# Side-chain swaps in a minibinder against a Streptomyces acyl carrier protein

The binder covered a patch of helix and loop on a Streptomyces acyl carrier protein, where leucine, valine and proline side chains lay among acidic and small polar residues.

Target sequence: MWDVTFEKVLRASLRGLPDQVDLEADALLTRFGLDSLATVGLIAALEEAYAVVIPDEAVNPMNFRTPRTIWTVLSAARGEPTEAAG

Starting minibinder, 91 residues: SPLERMKRKLRKLIRFFKNFAKRVEEEKDPEEFAEIWREFVEEAERIRAFFERVAKEAKDEELKFLAEEYLEEAKEVFYEAIEEAEKRFLQ

Structure prediction before any mutation:
């Protein structure tokens, strides 16, 4: 669904998710410590990794609930459709 | 620069909080509201503490000023959200 870079960056922002456990596309990331401060840190890391700017209007809790929604926001910022393969 | 990255972080954080408050206001299901309200209050405290720390510790005058402004803005957002929540108890 997403690429290896996304997975590495996202996992670095989470707590309590073992490396060998799959990151489900619809997992609620607040379970893994993705609070507001962690979210703005994740945004900075994604912007750097993909050389994009995530617009302020996309910075809201609805867009950062799950890996799927974060990937969607990132793909839109890159000007690309959401990828089905992960 | 690290300074400009911190200024962007502050701006995104206050935007996140305002969008969170809007999401809270829009939730009409009492059970869902209770859950999202709990999250909102926890985040409000975390965000307030962060802006306070930056305002106290920042050496750059513009960064200090932004943190102080965003702190007051976050307080206003929180007070408005409390007022809206209290109206629900009166209904």
């Amino acid at each position: 669904m997403w690429d290896v870079t996304f997975e590495k960056v996202l996992r670095a922002s989470l707590r309590g998710l073992p490396d060998q456990v799959d990151l489900e596309a619809d997992a609620l990331l607040t379970r893994f410590g993705l609070d507001s401060l962690a979210t703005v840190g994740l945004i900075a890391a994604l912007e750097e990794a993909y050389a994009v700017v995530i617009p302020d209007e996309a910075v809201n809790p609805m867009n950062f609930r799950t890996p799927r929604t974060i990937w969607t926001v990132l793909s839109a910022a890159r000007g690309e459709p959401t990828e089905a393969a992960g | 620069s690290p300074l400009e990255r911190m200024k962007r972080k502050l701006r995104k954080l206050i935007r996140f909080f305002k969008n969170f408050a809007k999401r809270v206001e829009e939730e009409k299901d009492p059970e869902e509201f209770a859950e999202i309200w709990r999250e909102f209050v926890e985040e409000a405290e975390r965000i307030r503490a962060f802006f306070e720390r930056v305002a106290k510790e920042a050496k750059d005058e513009e960064l200090k000023f932004l943190a102080e402004e965003y702190l007051e803005e976050a307080k206003e957002v929180f007070y408005e959200a409390i007022e809206e929540a209290e109206k629900r108890f009166l209904q």

The binder met this surface with its first and second helices. Each round made one or more swaps in the reference, the best design up to that point. All structures and effects were computed, and none was confirmed by experiment.

## Round 1: p.Phe20Trp

With p.Phe20Trp, predicted affinity was lower, and the swap was dropped. On helix 1, tryptophan lay against target Pro61 as phenylalanine had. Elsewhere, binder Glu39 lost its salt bridge to target Arg65, and binder Glu43 its packing against target Ser36, suggesting that the larger ring disturbed the seating of helix 2.

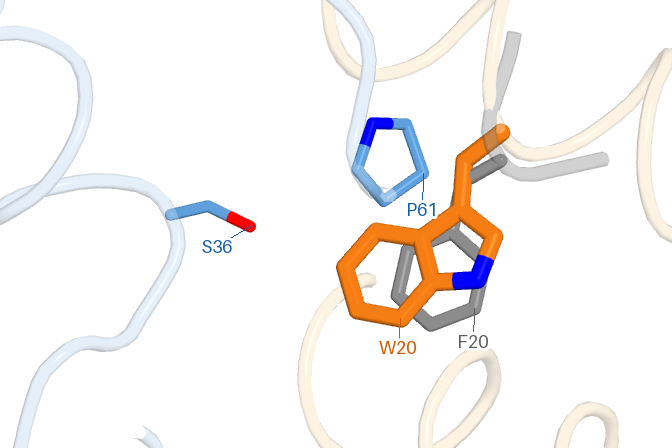
The p.Phe20Trp swap, with the old side chain in gray, the new one in orange, and target Ser36 and Pro61 in blue. These views use one predicted model apiece and draw its polar contacts as dashes; the text follows the consensus of the predictions, so the two can differ.

## Round 2: p.Phe50Leu

The p.Phe50Leu swap made the design far less likely to bind, by the model, and was discarded. Phe50 on helix 2 had rested on target Leu37, whereas the variant could not be placed reliably. Leucine may have been too small to cover that hydrophobic side chain.

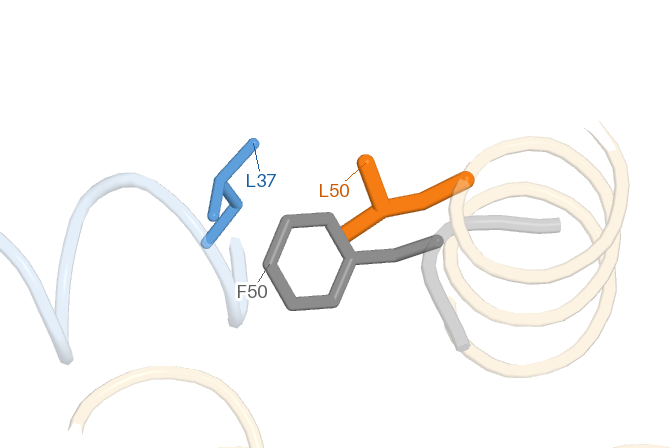
The p.Phe50Leu swap beside target Leu37.

## Round 3: p.Arg11Phe and p.Leu13Gly

Together, p.Arg11Phe and p.Leu13Gly were predicted to be very harmful, and neither was kept. Binder Arg11 had paired with target Asp56, and binder Leu13 had touched target Ser36, Leu37 and Val40. No dependable arrangement emerged afterward. Lost charge, lost packing or glycine's tendency to loosen a helix could each have contributed.

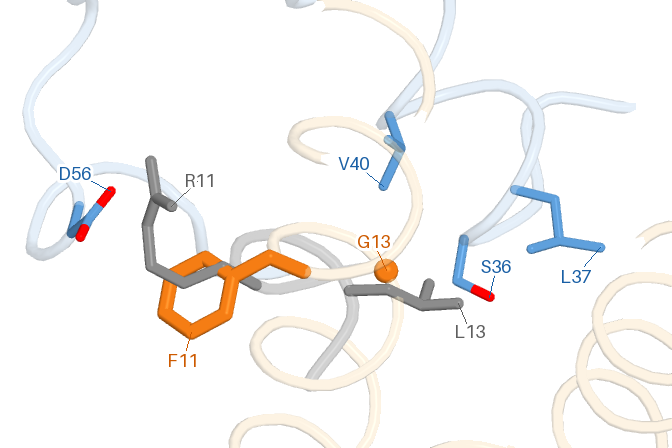
The p.Arg11Phe and p.Leu13Gly swaps with target Ser36, Leu37, Val40 and Asp56.

## Round 4: p.Arg5Leu and p.Phe16Leu

The modelled interaction got much weaker with p.Arg5Leu and p.Phe16Leu, so the reference stood. On helix 1, Arg5 had formed a salt bridge with target Glu48, while Phe16 had spanned target Ser36, Thr39, Val59, Asn60 and Pro61. The variant's placement was uncertain, and the effects of the two swaps could not be separated.

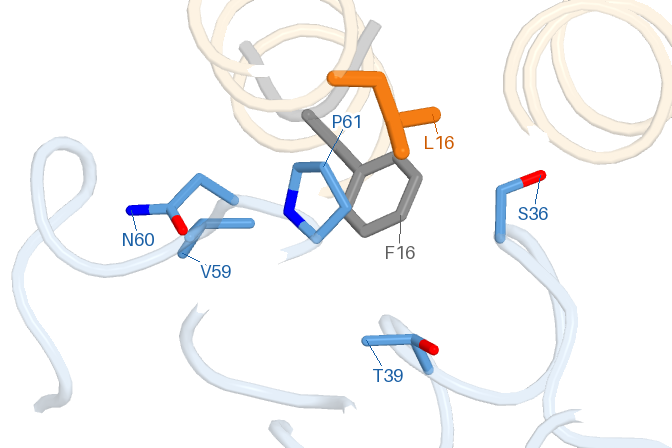
The p.Phe16Leu swap, overlaid on the earlier pose, with target Ser36, Thr39, Val59, Asn60 and Pro61.

## Round 5: p.Lys9Phe

Predicted affinity was higher with p.Lys9Phe, and this variant became the reference. Lysine on helix 1 had touched only target Val40, but the ring also reached Leu37 and Gly41. Glycine leaves room on a helix surface, which a flat ring plausibly covered well. That apparently outweighed binder Lys12 losing its links to target Ile54, Asp56 and Val59.

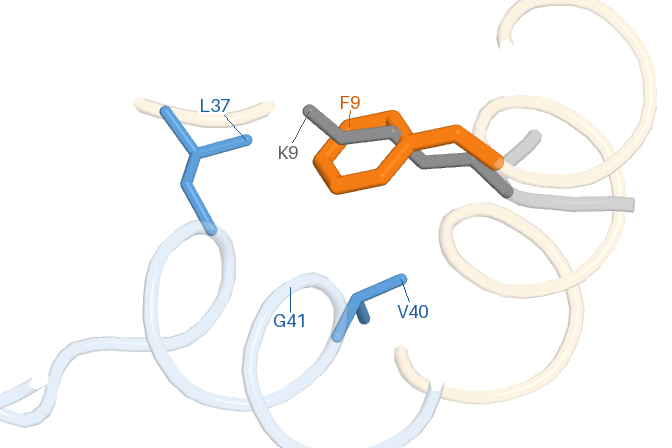
The p.Lys9Phe swap with target Leu37, Val40 and Gly41.

## Round 6: p.Phe9Ile and p.Phe16Asp

Combining p.Phe9Ile with p.Phe16Asp lowered predicted affinity sharply, and both were set aside. The binder sat differently: Ile9 met target Asp56 and Val59, away from the patch Phe9 had covered, and Asp16 kept no stable contact. The cost of burying a charge in Phe16's largely nonpolar site may have prompted the shift.

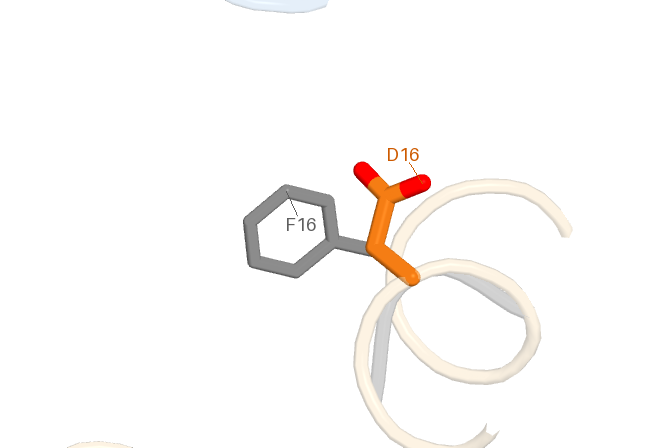
The p.Phe16Asp swap, with the old binder overlaid on the new pose and no target residue near enough to draw.

## Round 7: p.Phe16Gln

On its own, p.Phe16Gln left the design much less likely to bind, by the model, and Phe16 stayed. The ring had bridged the target's Ser36 to Val40 stretch and its Val59 to Pro61 stretch. Glutamine gave no trustworthy docking, suggesting that this site needed a hydrophobic occupant.

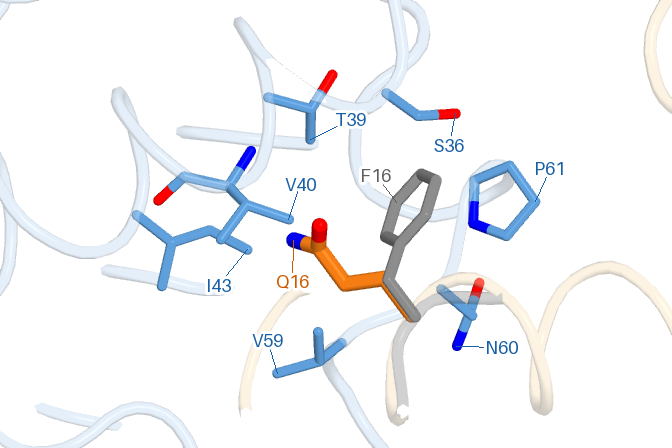
The p.Phe16Gln swap, overlaid on the earlier pose, with target residues including Thr39, Val40, Val59 and Pro61.

## Round 8: p.Phe9Met and p.Ile36Arg

The pair p.Phe9Met and p.Ile36Arg greatly weakened the modelled interaction and was dropped. Methionine retained target Val40 but gave up Leu37 and Gly41. Binder position 36, on helix 2, had no lasting contact before or after, although binder Glu39 lost its bridge to target Arg65. Reduced packing, the added positive charge or both may have been responsible.

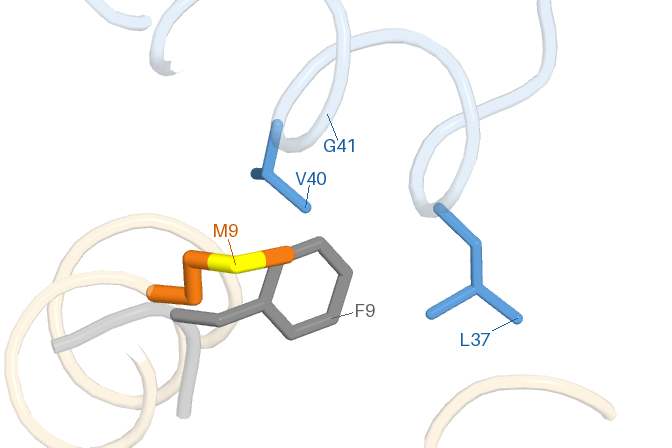
The p.Phe9Met swap with target Leu37, Val40 and Gly41.

## Round 9: p.Phe16Arg and p.Glu43Arg

Predicted affinity was far lower with p.Phe16Arg and p.Glu43Arg, leaving the reference unchanged. Glu43 on helix 2 had hydrogen-bonded to the side chain and backbone of target Ser36, despite lying near the like-charged Asp35. Arginine might have relieved that repulsion, but with both the glutamate and the Phe16 ring gone, no credible complex was predicted.

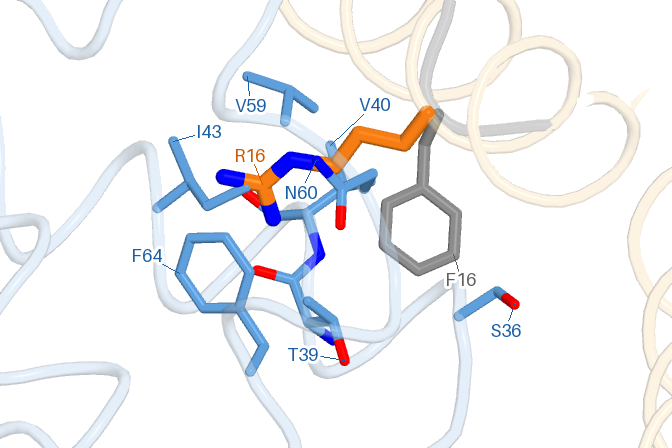
The p.Phe16Arg swap, overlaid on the earlier pose, with target residues including Ser36, Ile43, Val59 and Phe64.

## Round 10: p.Phe16Ile

The p.Phe16Ile swap was predicted to be harmful and was not kept. Isoleucine preserved the ring's contacts except target Val40, while binder Asn19 lost a hydrogen bond to the backbone of target Asp56. The penalty was milder than with glutamine, consistent with hydrophobicity doing part of the job and the ring's reach adding to it.

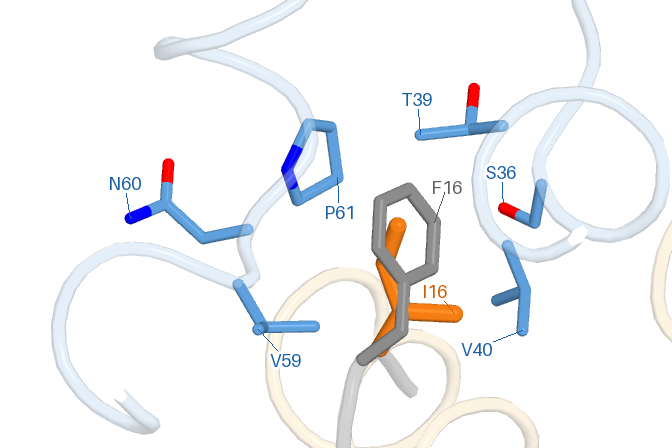
The p.Phe16Ile swap among target Ser36, Thr39, Val40, Val59, Asn60 and Pro61.

## Round 11: p.Phe9Tyr and p.Glu39Leu

Predicted affinity hardly moved with p.Phe9Tyr and p.Glu39Leu, so the reference stayed. Tyrosine still covered target Val40 and Gly41 and hydrogen-bonded to the Leu37 backbone. On helix 2, Leu39 gave up the salt bridge to target Arg65, while binder Arg46 gained one to target Asp35. These changes may have been minor or may have cancelled.

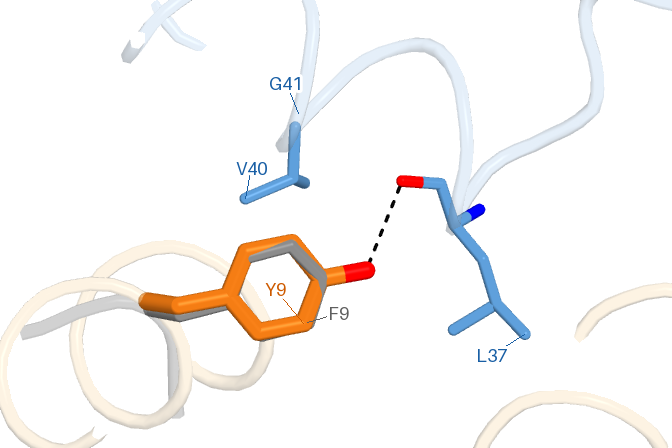
The p.Phe9Tyr swap with target Leu37, Val40 and Gly41.

## Round 12: p.Ile36Leu and p.Phe65Arg

With p.Ile36Leu and p.Phe65Arg, the design was more likely to bind, by the model, and both were carried forward. Binder Leu36 grazed target Met62 and Arg65, where isoleucine had made no persistent contact. The binder's own position 65, on helix 3, had no stable target partner in either form. The contacts did little to explain the gain.

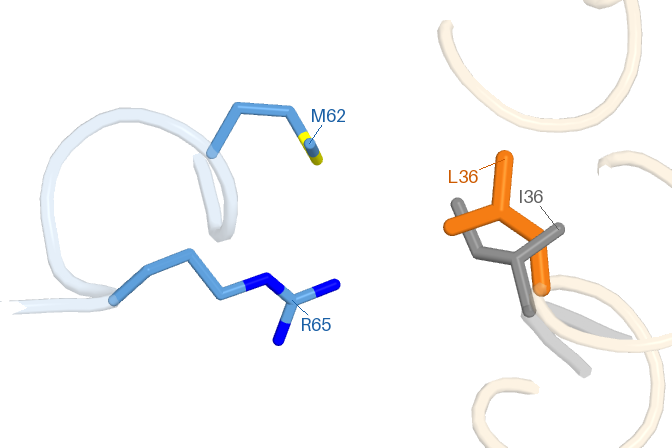
The p.Ile36Leu swap near target Met62 and Arg65.

## Round 13: p.Lys12Arg and p.Arg15Val

The modelled interaction got stronger with p.Lys12Arg and p.Arg15Val, which both entered the reference. On helix 1, Arg12 kept lysine's salt bridge to target Glu47 and traded packing on Val40 and Ile43 for a bridge to Asp56 and a hydrogen bond to the Ile54 backbone. Binder Val15 touched target Asp56 and Val59 as arginine had, and binder Arg8 gained a bridge to target Glu47. Arginine's broad charged head plausibly suited this acidic edge, though neither swap was tested alone.

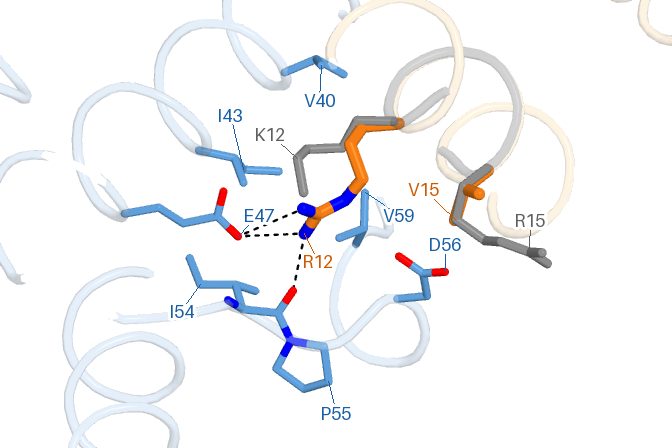
The p.Lys12Arg and p.Arg15Val swaps with target residues including Glu47, Ile54, Asp56 and Val59.

## Round 14: p.Arg12Glu

The charge reversal p.Arg12Glu was predicted to be very harmful, and arginine stayed. The salt bridges to target Glu47 and Asp56 vanished, along with the bond to the Ile54 backbone. The new glutamate lay near target Glu47, probably turning attraction into repulsion.

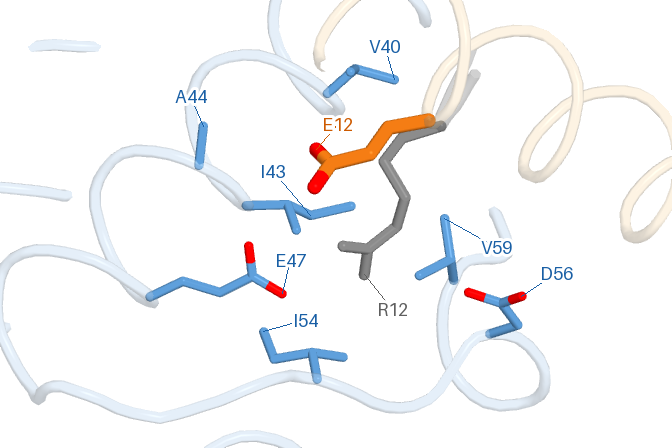
The p.Arg12Glu swap with target residues including Glu47, Ile54 and Asp56.

## Round 15: p.Phe16Ile and p.Glu43Ala

Pairing p.Phe16Ile with p.Glu43Ala gave much lower predicted affinity, and neither was retained. Binder Ile16 no longer reached target Ser36 or Pro61. Binder Ala43 only brushed target Ser36, without glutamate's hydrogen bonds. The drop exceeded that of p.Phe16Ile alone, hinting that those bonds mattered, although the reference had changed in between.

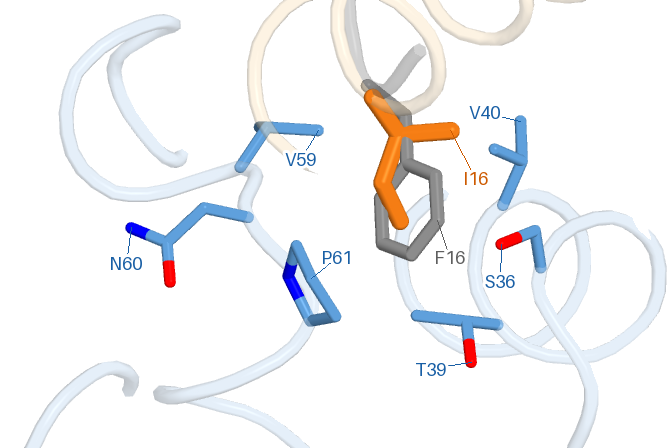
The p.Phe16Ile swap with target Ser36, Thr39, Val40, Val59, Asn60 and Pro61.

## Round 16: p.Leu13Val

The p.Leu13Val swap was predicted to be harmless but brought no gain, so leucine stayed. Both side chains rested against target Leu37 and Val40, suggesting that a smaller hydrophobic residue sufficed at this point on helix 1.

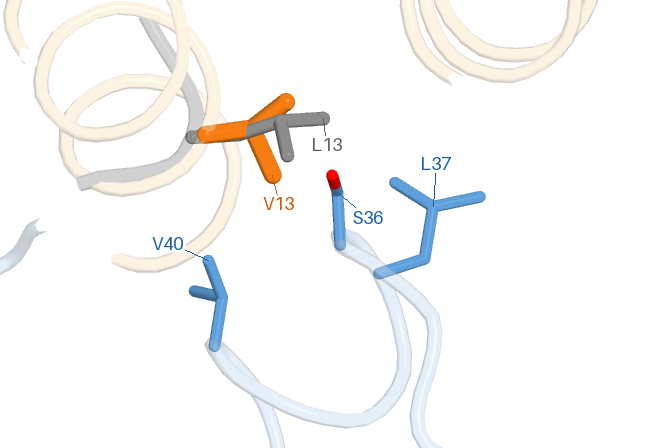
The p.Leu13Val swap beside target Ser36, Leu37 and Val40.

## Round 17: p.Phe20Tyr and p.Glu39Lys

After p.Phe20Tyr and p.Glu39Lys, the modelled interaction was about as strong as before, and the reference held. Tyrosine kept the ring contact with target Pro61, while lysine found no steady partner to replace target Arg65. As in round 11, that salt bridge appeared dispensable.

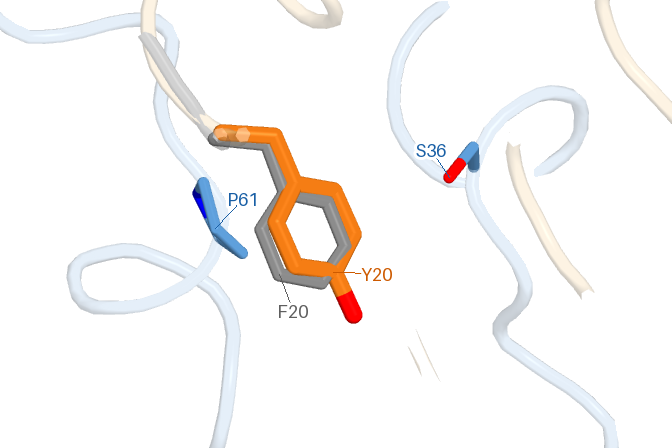
The p.Phe20Tyr swap with target Ser36 and Pro61.

## Round 18: p.Phe9Tyr

By itself, p.Phe9Tyr left predicted affinity essentially level and was not adopted. Tyrosine covered target Leu37, Val40 and Gly41 like phenylalanine and added a hydrogen bond to the Leu37 backbone. The shared ring therefore seemed to matter more than the hydroxyl.

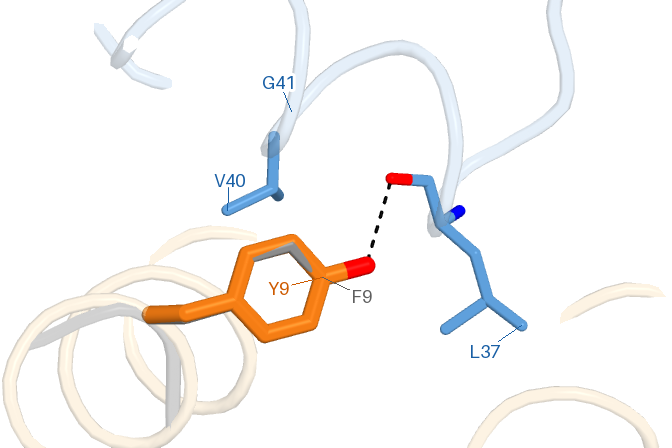
The p.Phe9Tyr swap beside target Leu37, Val40 and Gly41.

## Round 19: p.Asn19Leu and p.Glu43Met

The swaps p.Asn19Leu and p.Glu43Met made binding far less likely, by the model, and were discarded. On helix 1, Leu19 touched target Glu57, Val59 and Asn60 but lacked asparagine's hydrogen bonds to the Asp56 and Val59 backbone. Binder Met43 likewise touched target Ser36 without bonding to it. Nonpolar contact apparently could not replace hydrogen bonding at one or both sites.

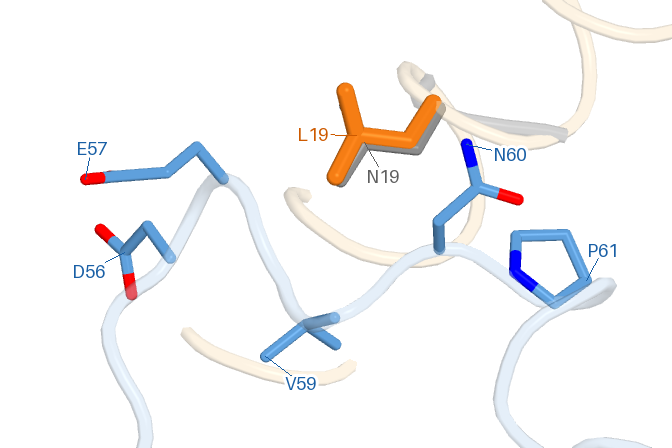
The p.Asn19Leu swap with target Asp56, Glu57, Val59, Asn60 and Pro61.

## The resulting design

The best design was the round 13 reference, carrying p.Lys9Phe, p.Lys12Arg, p.Arg15Val, p.Ile36Leu and p.Phe65Arg. Its predicted affinity was far higher than that of the start, and its interface was modelled with confidence.

Final sequence: SPLERMKRFLRRLIVFFKNFAKRVEEEKDPEEFAELWREFVEEAERIRAFFERVAKEAKDEELKRLAEEYLEEAKEVFYEAIEEAEKRFLQ

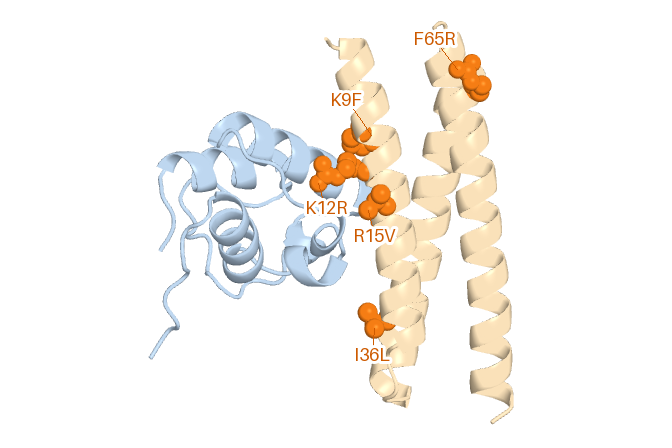
The whole final complex, with the target in pale blue, the binder in pale orange and side chains that differ from the start as orange spheres.

## What this target wants from a binder

The predictions favored aromatic rings over the target's hydrophobic patch. Binder Phe16 lay between the target's Ser36 helix and Val59 loop, and every variant replacing it fared worse. Binder position 9 suited phenylalanine or tyrosine over target Leu37, Val40 and Gly41, and position 50 preferred phenylalanine to leucine. There was more latitude at binder position 13, which accepted valine, and position 20, which accepted tyrosine though not tryptophan.

Around that patch, the predictions favored matched polar groups: a positive residue at binder position 12 facing target Glu47 and Asp56, best as arginine alongside binder Val15. Paired swaps also supported keeping binder Asn19 against the target backbone and binder Glu43 against target Ser36, whereas binder Glu39 seemed replaceable. Binder Leu36 and Arg65 were favored as a pair, for unclear reasons.

By the model, the changes to avoid were a polar or charged residue at binder position 16, an acid at 12, smaller replacements for the rings at 16 and 50, and exchanging the hydrogen bonds at 19 and 43 together for nonpolar bulk.